Reading a minibinder's interface with orotate phosphoribosyltransferase

The binder covers a patch of strands and neighboring loops on orotate phosphoribosyltransferase, where aromatic and aliphatic side chains lie among lysines and aspartates. It is a 75-residue minibinder that meets this surface with its second and third helices and the loop between them.

Target sequence: MESKTKEKLIKKLKEIGVVKKRRVNLKHAGISNFYVDIKKAYGEPKILDMIGKCIWKQIDKNITCVAAAGYGGIPLAAAVSGKYGLKLVLVREKPKEHGMNVWIDGYMPKKGDKVWIVDDVLTTGKSIKHIIKVIKKTDAKIFGCSVVVKRGDGQTDIPLFYILGAEDLL

Starting binder sequence: SIEKADKELEKIIKEIEKKSKKAKTAEEALKVLQDGMKAVRAHLEKNNGDVSDAVFDKAMKQLVKTNKKLLKLEQ

A model of the two together, with the target as the first chain:
Amino acid sequence: MESKTKEKLIKKLKEIGVVKKRRVNLKHAGISNFYVDIKKAYGEPKILDMIGKCIWKQIDKNITCVAAAGYGGIPLAAAVSGKYGLKLVLVREKPKEHGMNVWIDGYMPKKGDKVWIVDDVLTTGKSIKHIIKVIKKTDAKIFGCSVVVKRGDGQTDIPLFYILGAEDLL
Amino acid sequence: SIEKADKELEKIIKEIEKKSKKAKTAEEALKVLQDGMKAVRAHLEKNNGDVSDAVFDKAMKQLVKTNKKLLKLEQ
Repeated sequence: MESKTKEKLIKKLKEIGVVKKRRVNLKHAGISNFYVDIKKAYGEPKILDMIGKCIWKQIDKNITCVAAAGYGGIPLAAAVSGKYGLKLVLVREKPKEHGMNVWIDGYMPKKGDKVWIVDDVLTTGKSIKHIIKVIKKTDAKIFGCSVVVKRGDGQTDIPLFYILGAEDLL
Repeated sequence: SIEKADKELEKIIKEIEKKSKKAKTAEEALKVLQDGMKAVRAHLEKNNGDVSDAVFDKAMKQLVKTNKKLLKLEQ
């Protein structure tokens, strides 16, 4: 990502206050106890578009599907899907009672599909691991994932790209 | 055949590994990663996705290794 583009995004995210300090009942509550609310940025159309453009630069042009789960990822995936023409795979956090695949709404990935995963924040990587597990039950292949903010040392079994580290927003 | 496609993909994996070891800068590692991802994807397209899951997972593991090298070089 270009240094100017990254700096502009950081400035805009700071202006809308995506970092929030949390008061917790711990011995050493302090400034290190914070969380990043990227969903606040999704509410700003120009910022959402800017994030989507940054993610698109990370995605191989021949990817056919973008996949996400939950409120953290689905708005971003929808913006990327609609703007760049990718099929939208909606991975459920809770299975539905009926249907051929109880974990997937929207487009059902099939043989020949090449999938890219998006999410807002990476901490432990549990959300992305869930999405990988669900999609691996299909005949599609997963090529990589993008997150807006990487926080922590979470690992994935696929290539991982990010726009910002959490420290960039402090 | 799947066997032929798997053998060709293993050669691609070895080339990615070789280039990844030679990369000395973040820019070089990023290029290896991006070119490697494109090569794996193009190979799947050429073969209509007919590679084994085991060899495809091996390709992803190598790309993850290159990705980790990129992150270290960016520090």

All structures here come from computation, and every verdict on binding is a prediction from those models, with nothing measured. Mutations are always in the binder. Each candidate is built on and compared with the reference, the best design up to that point.

Q: Binder Leu30, in helix 2, only grazes target Phe161. Is L30I predicted to be a help, a hindrance or neither?

A: A large hindrance, and the reference stays. Ile30 holds no lasting contact, and binder Glu45 loses its packing against target Lys114. Isoleucine branches close to the backbone and may sit poorly in this helix, but these small contact changes do not explain so large a drop.

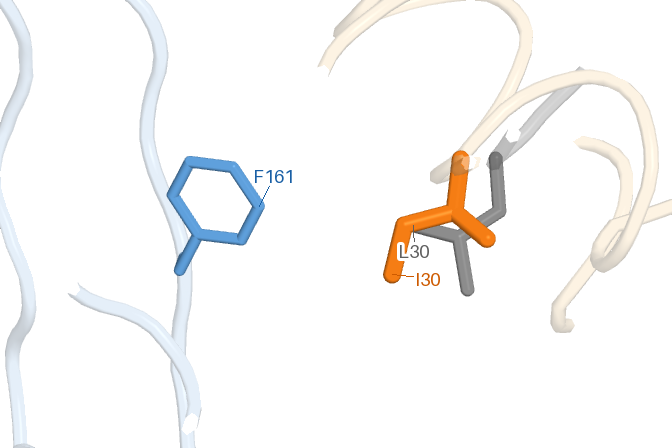
L30I beside target Phe161, with the old side chain gray, the new one orange and target residues blue. Each close-up shows one of several predicted models, with close polar atoms joined by dashes; a bond that most other predictions lack is treated as absent in the text.

Q: Binder Leu44, in helix 2, rests against target Lys141 and Phe143. What does L44I do to the modeled strength of the complex?

A: It strengthens it, and this candidate becomes the reference. Ile44 touches only Phe143, while binder Leu63 gains contact with target Pro159. The new shape may let the helices settle more favorably against the target.

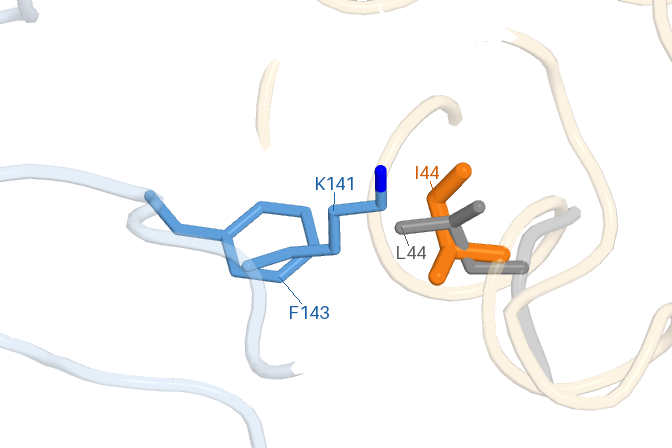
L44I with target Lys141 and Phe143.

Q: Binder Met37, in helix 2, lies against target Trp116, Pro159 and Phe161, and Asp57, in helix 3, forms a salt bridge with target Lys136. How is M37W/D57Q expected to fare against the reference?

A: Far worse, so it is dropped. The model cannot place this binder reliably, leaving no new contacts to read. Tryptophan may be too bulky for the methionine's space, and glutamine gives up a charge, but their effects cannot be separated.

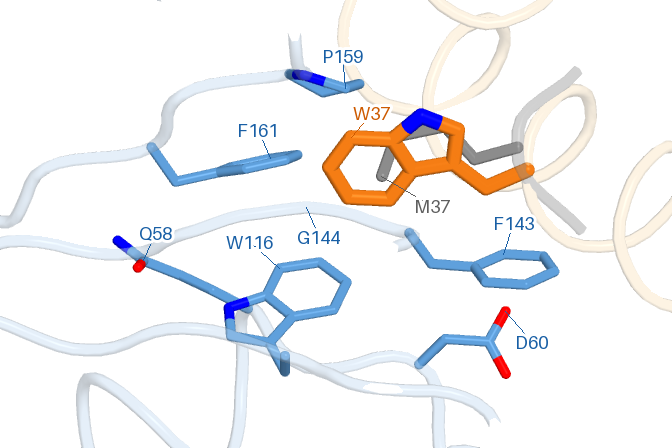
M37W amid target residues including Trp116, Phe143, Pro159 and Phe161.

Q: Binder Arg41, in helix 2, bonds with target Asp60 and Asn62 and leans on Lys114 and Phe143. Does R41M help predicted binding, hinder it or do neither?

A: It helps, and joins L44I in the reference. Met41 fits against target Asp60, Ile63, Lys114 and Phe143, and binder Lys38 takes over the salt bridge to Asp60. Binder Met37 shifts from target Phe161 to Phe143, and binder Leu63 leaves target Pro159. A flexible nonpolar chain probably suits this partly greasy spot, with a neighbor supplying the charge.

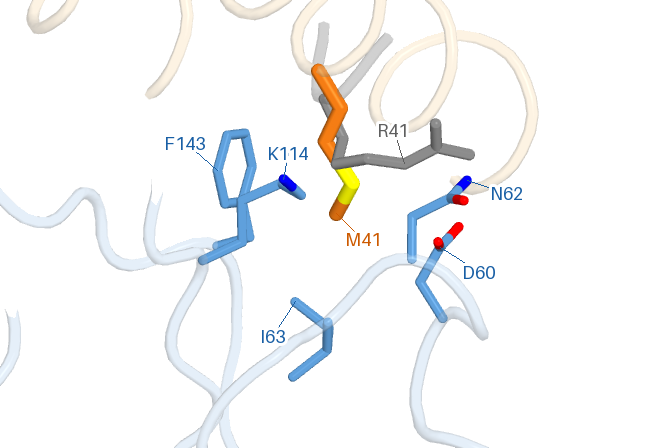
R41M with target Asp60, Asn62, Ile63, Lys114 and Phe143.

Q: In helix 3, binder Asp53 forms a salt bridge with target Lys141, and Leu71 lies against target Tyr162. What does D53Q/L71A do to the computed strength of the complex?

A: Nothing notable, and the reference stands. Gln53 hydrogen bonds to Lys141, while Ala71 has no stable partner. Binder Asp57, Val64 and Lys68 gain contacts with target Lys136, Pro159 and Gln155 respectively, and binder Asn67 loses its packing on target Leu160. Gains and losses may roughly cancel.

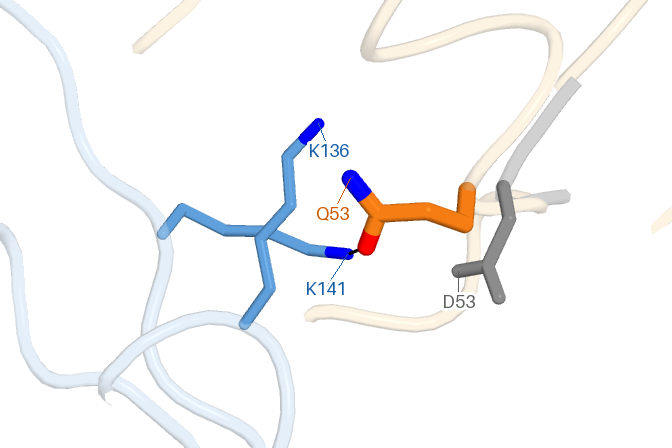
D53Q with target Lys136 and Lys141.

Q: In helix 2, binder Leu33 contacts target Pro159 and Phe161, and Met41 contacts target Asp60, Ile63, Lys114 and Phe143. How does L33W/M41Y compare with the reference in the predictions?

A: It fares far worse and is set aside. No trustworthy bound arrangement emerges. Large, rigid rings may crowd the face of helix 2, though either mutation alone could be responsible.

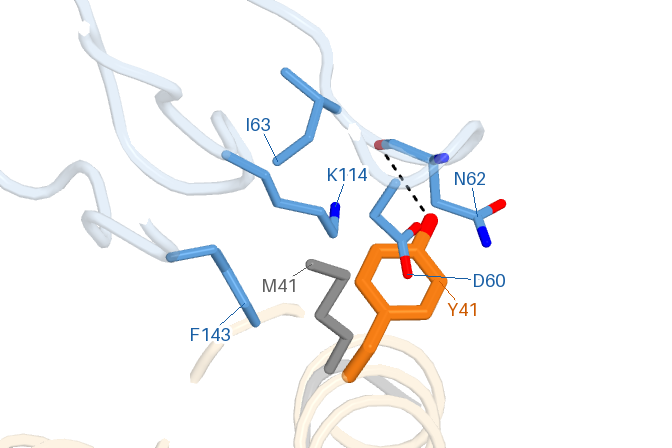
M41Y with target Asp60, Asn62, Ile63, Lys114 and Phe143.

Q: Binder Asp50, in the loop between helices 2 and 3, forms a salt bridge with target Lys111. What is the computed verdict on D50W: help, hindrance or neither?

A: A severe hindrance, so Asp50 stays. The binder's position on the target becomes uncertain. A bulky aromatic may disturb the loop or its approach to the target, but there are no dependable contacts to confirm this.

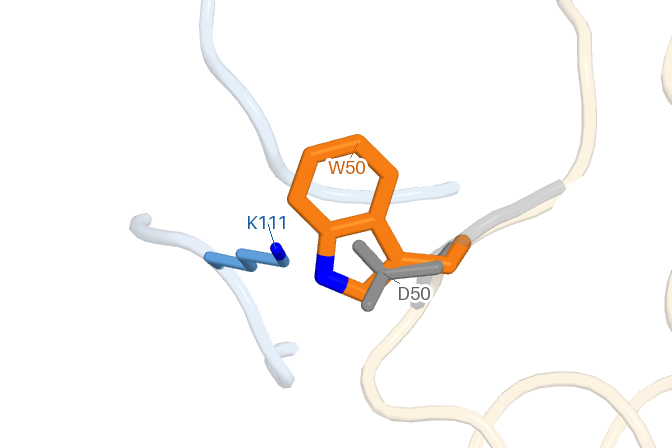
D50W near target Lys111, with the variant laid onto the earlier design's pose.

Q: Binder Glu45, in helix 2, now just brushes target Lys114. What is E45L predicted to do to the strength of the complex?

A: It weakens it greatly and is not kept. Leu45 finds no steady partner, although binder Met37 gains target Phe161 and binder Met41 gains target Asn62. An acid near Lys114 may matter even without close contact, but the contacts alone do not account for the size of the loss.

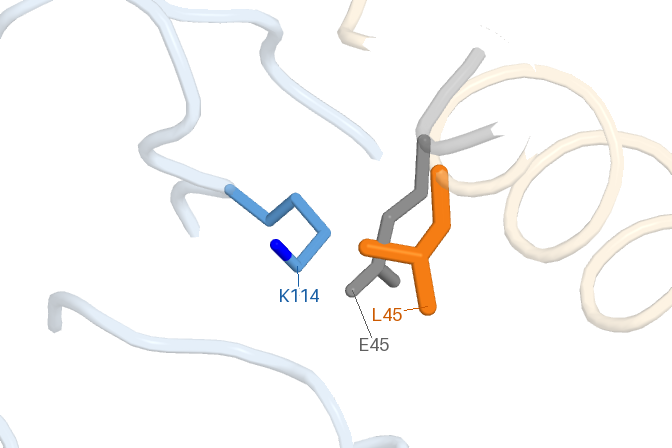
E45L with target Lys114.

Q: Binder Glu45 still skims target Lys114, and Leu71, near the end of helix 3, rests on target Tyr162. How does E45D/L71Q fare against the reference in the model?

A: It fares better, and both mutations are carried forward. Asp45 forms a salt bridge with Lys114, and Gln71 hydrogen bonds to the backbone of target Leu160. Binder Asp57, Val64 and Lys68 gain the same contacts seen with D53Q/L71A, so those alone are unlikely to explain the improvement. The shorter acid and the new amide both look well placed, but neither can be credited separately.

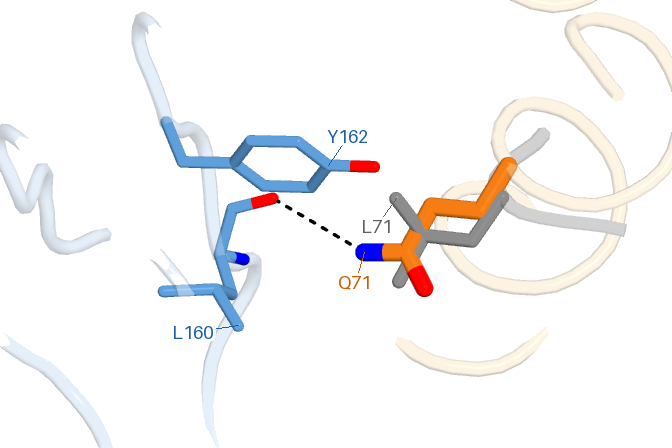
L71Q with target Leu160 and Tyr162.

Q: Binder Asp50 retains its salt bridge from the loop to target Lys111. Is D50K expected to help, hinder or do neither?

A: Neither, really, and the reference is unchanged. Lys50 makes no persistent contact. Since even reversing the charge is tolerated, this salt bridge probably contributes little, and the trouble with tryptophan is more likely its bulk or greasiness.

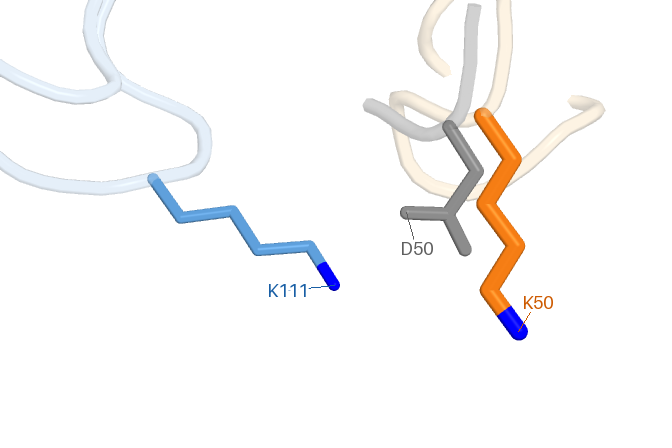
D50K with target Lys111.

Q: Binder Asn67, in helix 3, sits against target Pro159 and Leu160 and hydrogen bonds to the Leu160 backbone. What does N67H do to the predicted strength of the complex?

A: It weakens it, so Asn67 remains. His67 keeps the backbone bond and touches target Leu160 and Phe161, but both it and binder Leu33 lose Pro159. The larger ring may push the binder away from the proline, a cost that preserving the hydrogen bond does not cover.

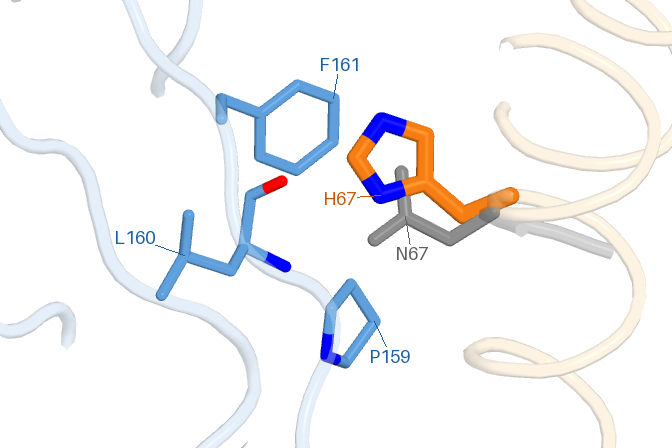
N67H with target Pro159, Leu160 and Phe161.

Q: In helix 3, binder Asp53 and Asp57 form salt bridges with target Lys141 and Lys136 respectively. How is D53N/D57N predicted to fare beside the reference?

A: About equally, and it is not adopted. Each asparagine only grazes its lysine. These charge pairs may add little because water competes for them. This also hints that tryptophan was the larger problem in M37W/D57Q.

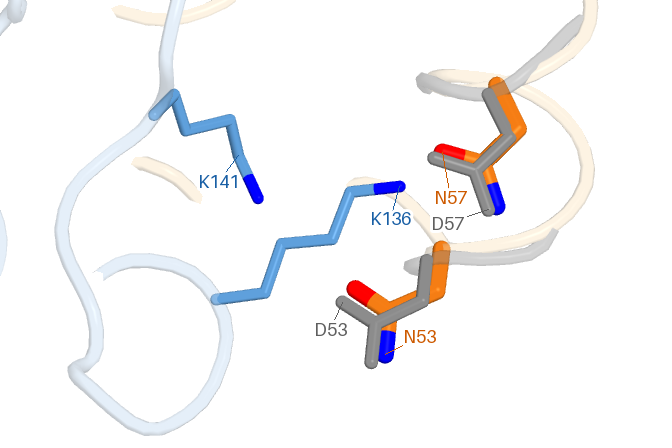
D53N/D57N with target Lys136 and Lys141.

Q: In helix 2, binder Met37 nestles against target Trp116, Phe143 and Pro159, and Lys38 pairs with target Asp60. In the model, is M37Y/K38V a help, a hindrance or neither?

A: A hindrance, and the reference holds. Tyr37 keeps those partners and adds a hydrogen bond to the Phe143 backbone, while Val38 loses the salt bridge. Binder Phe56 gains target Ile142, but binder Leu33, Val40 and Val64 lose target Pro159, Phe143 and Asp157 respectively. The ring may displace its neighbors, the missing charge may be costly, or both.

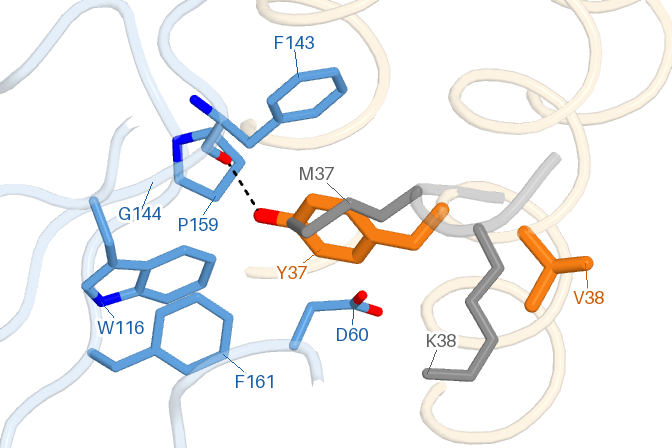
M37Y/K38V with target residues including Asp60, Trp116, Phe143 and Pro159.

Q: Binder Asp50, in the loop, is again paired with target Lys111. What does D50S do to the modeled strength of the complex?

A: Nothing notable, so the aspartate stays. Ser50 makes only glancing contact with Lys111. Together with the lysine and tryptophan results, this suggests the position accepts varied polar side chains without needing the salt bridge.

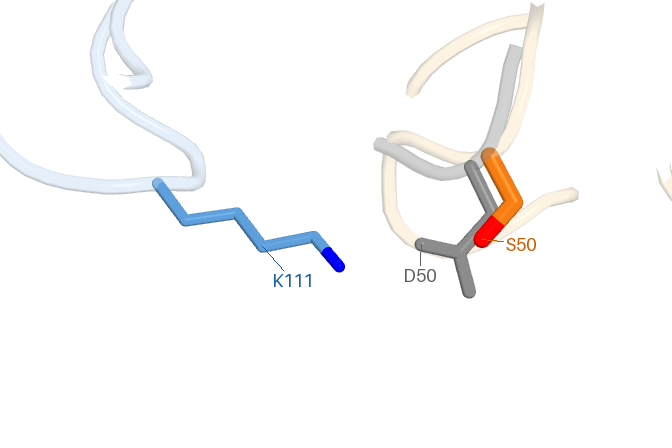
D50S with target Lys111.

Q: Binder Met41, in helix 2, contacts target Asp60, Ile63, Lys114 and Phe143, and Met60, in helix 3, also lies on Phe143. How does M41R/M60V fare against the reference in the predictions?

A: It fares worse and is discarded. Arg41 reclaims the salt bridge to target Asp60 from binder Lys38 and trades target Ile63 for Asn62, while Val60 touches target Ile158 instead of Phe143. Binder Met37 moves from target Phe143 to Phe161, binder Leu33 leaves target Pro159, and binder Asp45 gains packing against target Lys114. Thinner coverage of Phe143 is a plausible cause. This agrees with the earlier preference for Met41, though the valine's share is unknown.

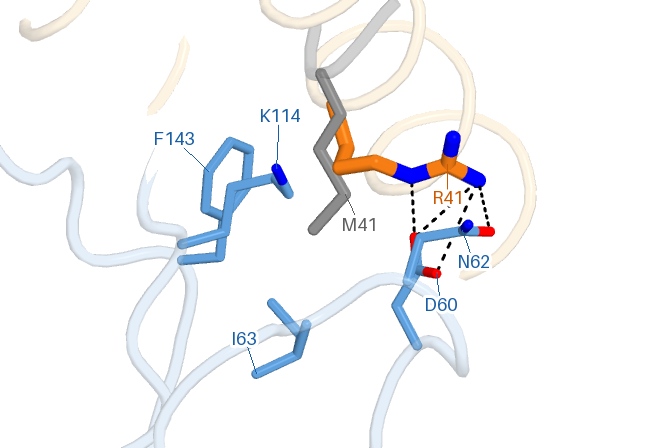
M41R with target Asp60, Asn62, Ile63, Lys114 and Phe143.

The best design overall carries R41M/L44I/E45D/L71Q. It is predicted to bind far better than the starting design, and its interface is modeled with confidence.

Final binder sequence: SIEKADKELEKIIKEIEKKSKKAKTAEEALKVLQDGMKAVMAHIDKNNGDVSDAVFDKAMKQLVKTNKKLQKLEQ

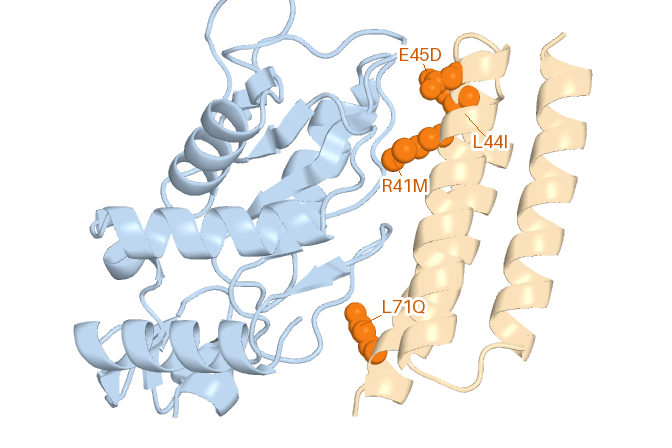
The whole final complex, with the target pale blue, the binder pale orange and side chains that differ from the start as orange spheres.

The predictions favor a nonpolar center built around target Phe143, covered by binder Met37, Val40, Met41, Phe56 and Met60. Binder Leu33, Met37 and Val64 extend that cover over target Pro159, with Leu33 also reaching Phe161 and Met37 reaching Trp116. Flexible methionine is preferred to arginine at binder position 41. Isoleucine is preferred to leucine at 44, although it has no lasting target contact in the final model, while leucine is preferred at 30.

Around that center, the models favor an acid at binder position 45 facing target Lys114, and a compact asparagine at 67 bonding to the backbone of target Leu160. Binder Gln71 bonds to the same backbone and Lys38 pairs with target Asp60, but their separate worth is untested. Binder positions 50, 53 and 57 tolerate other polar residues, so their salt bridges appear dispensable.

The predictions argue against leucine at binder position 45, histidine at 67 and tryptophan at 50. Large aromatics at 33, 37 and 41 also look risky, although each appears only alongside another mutation.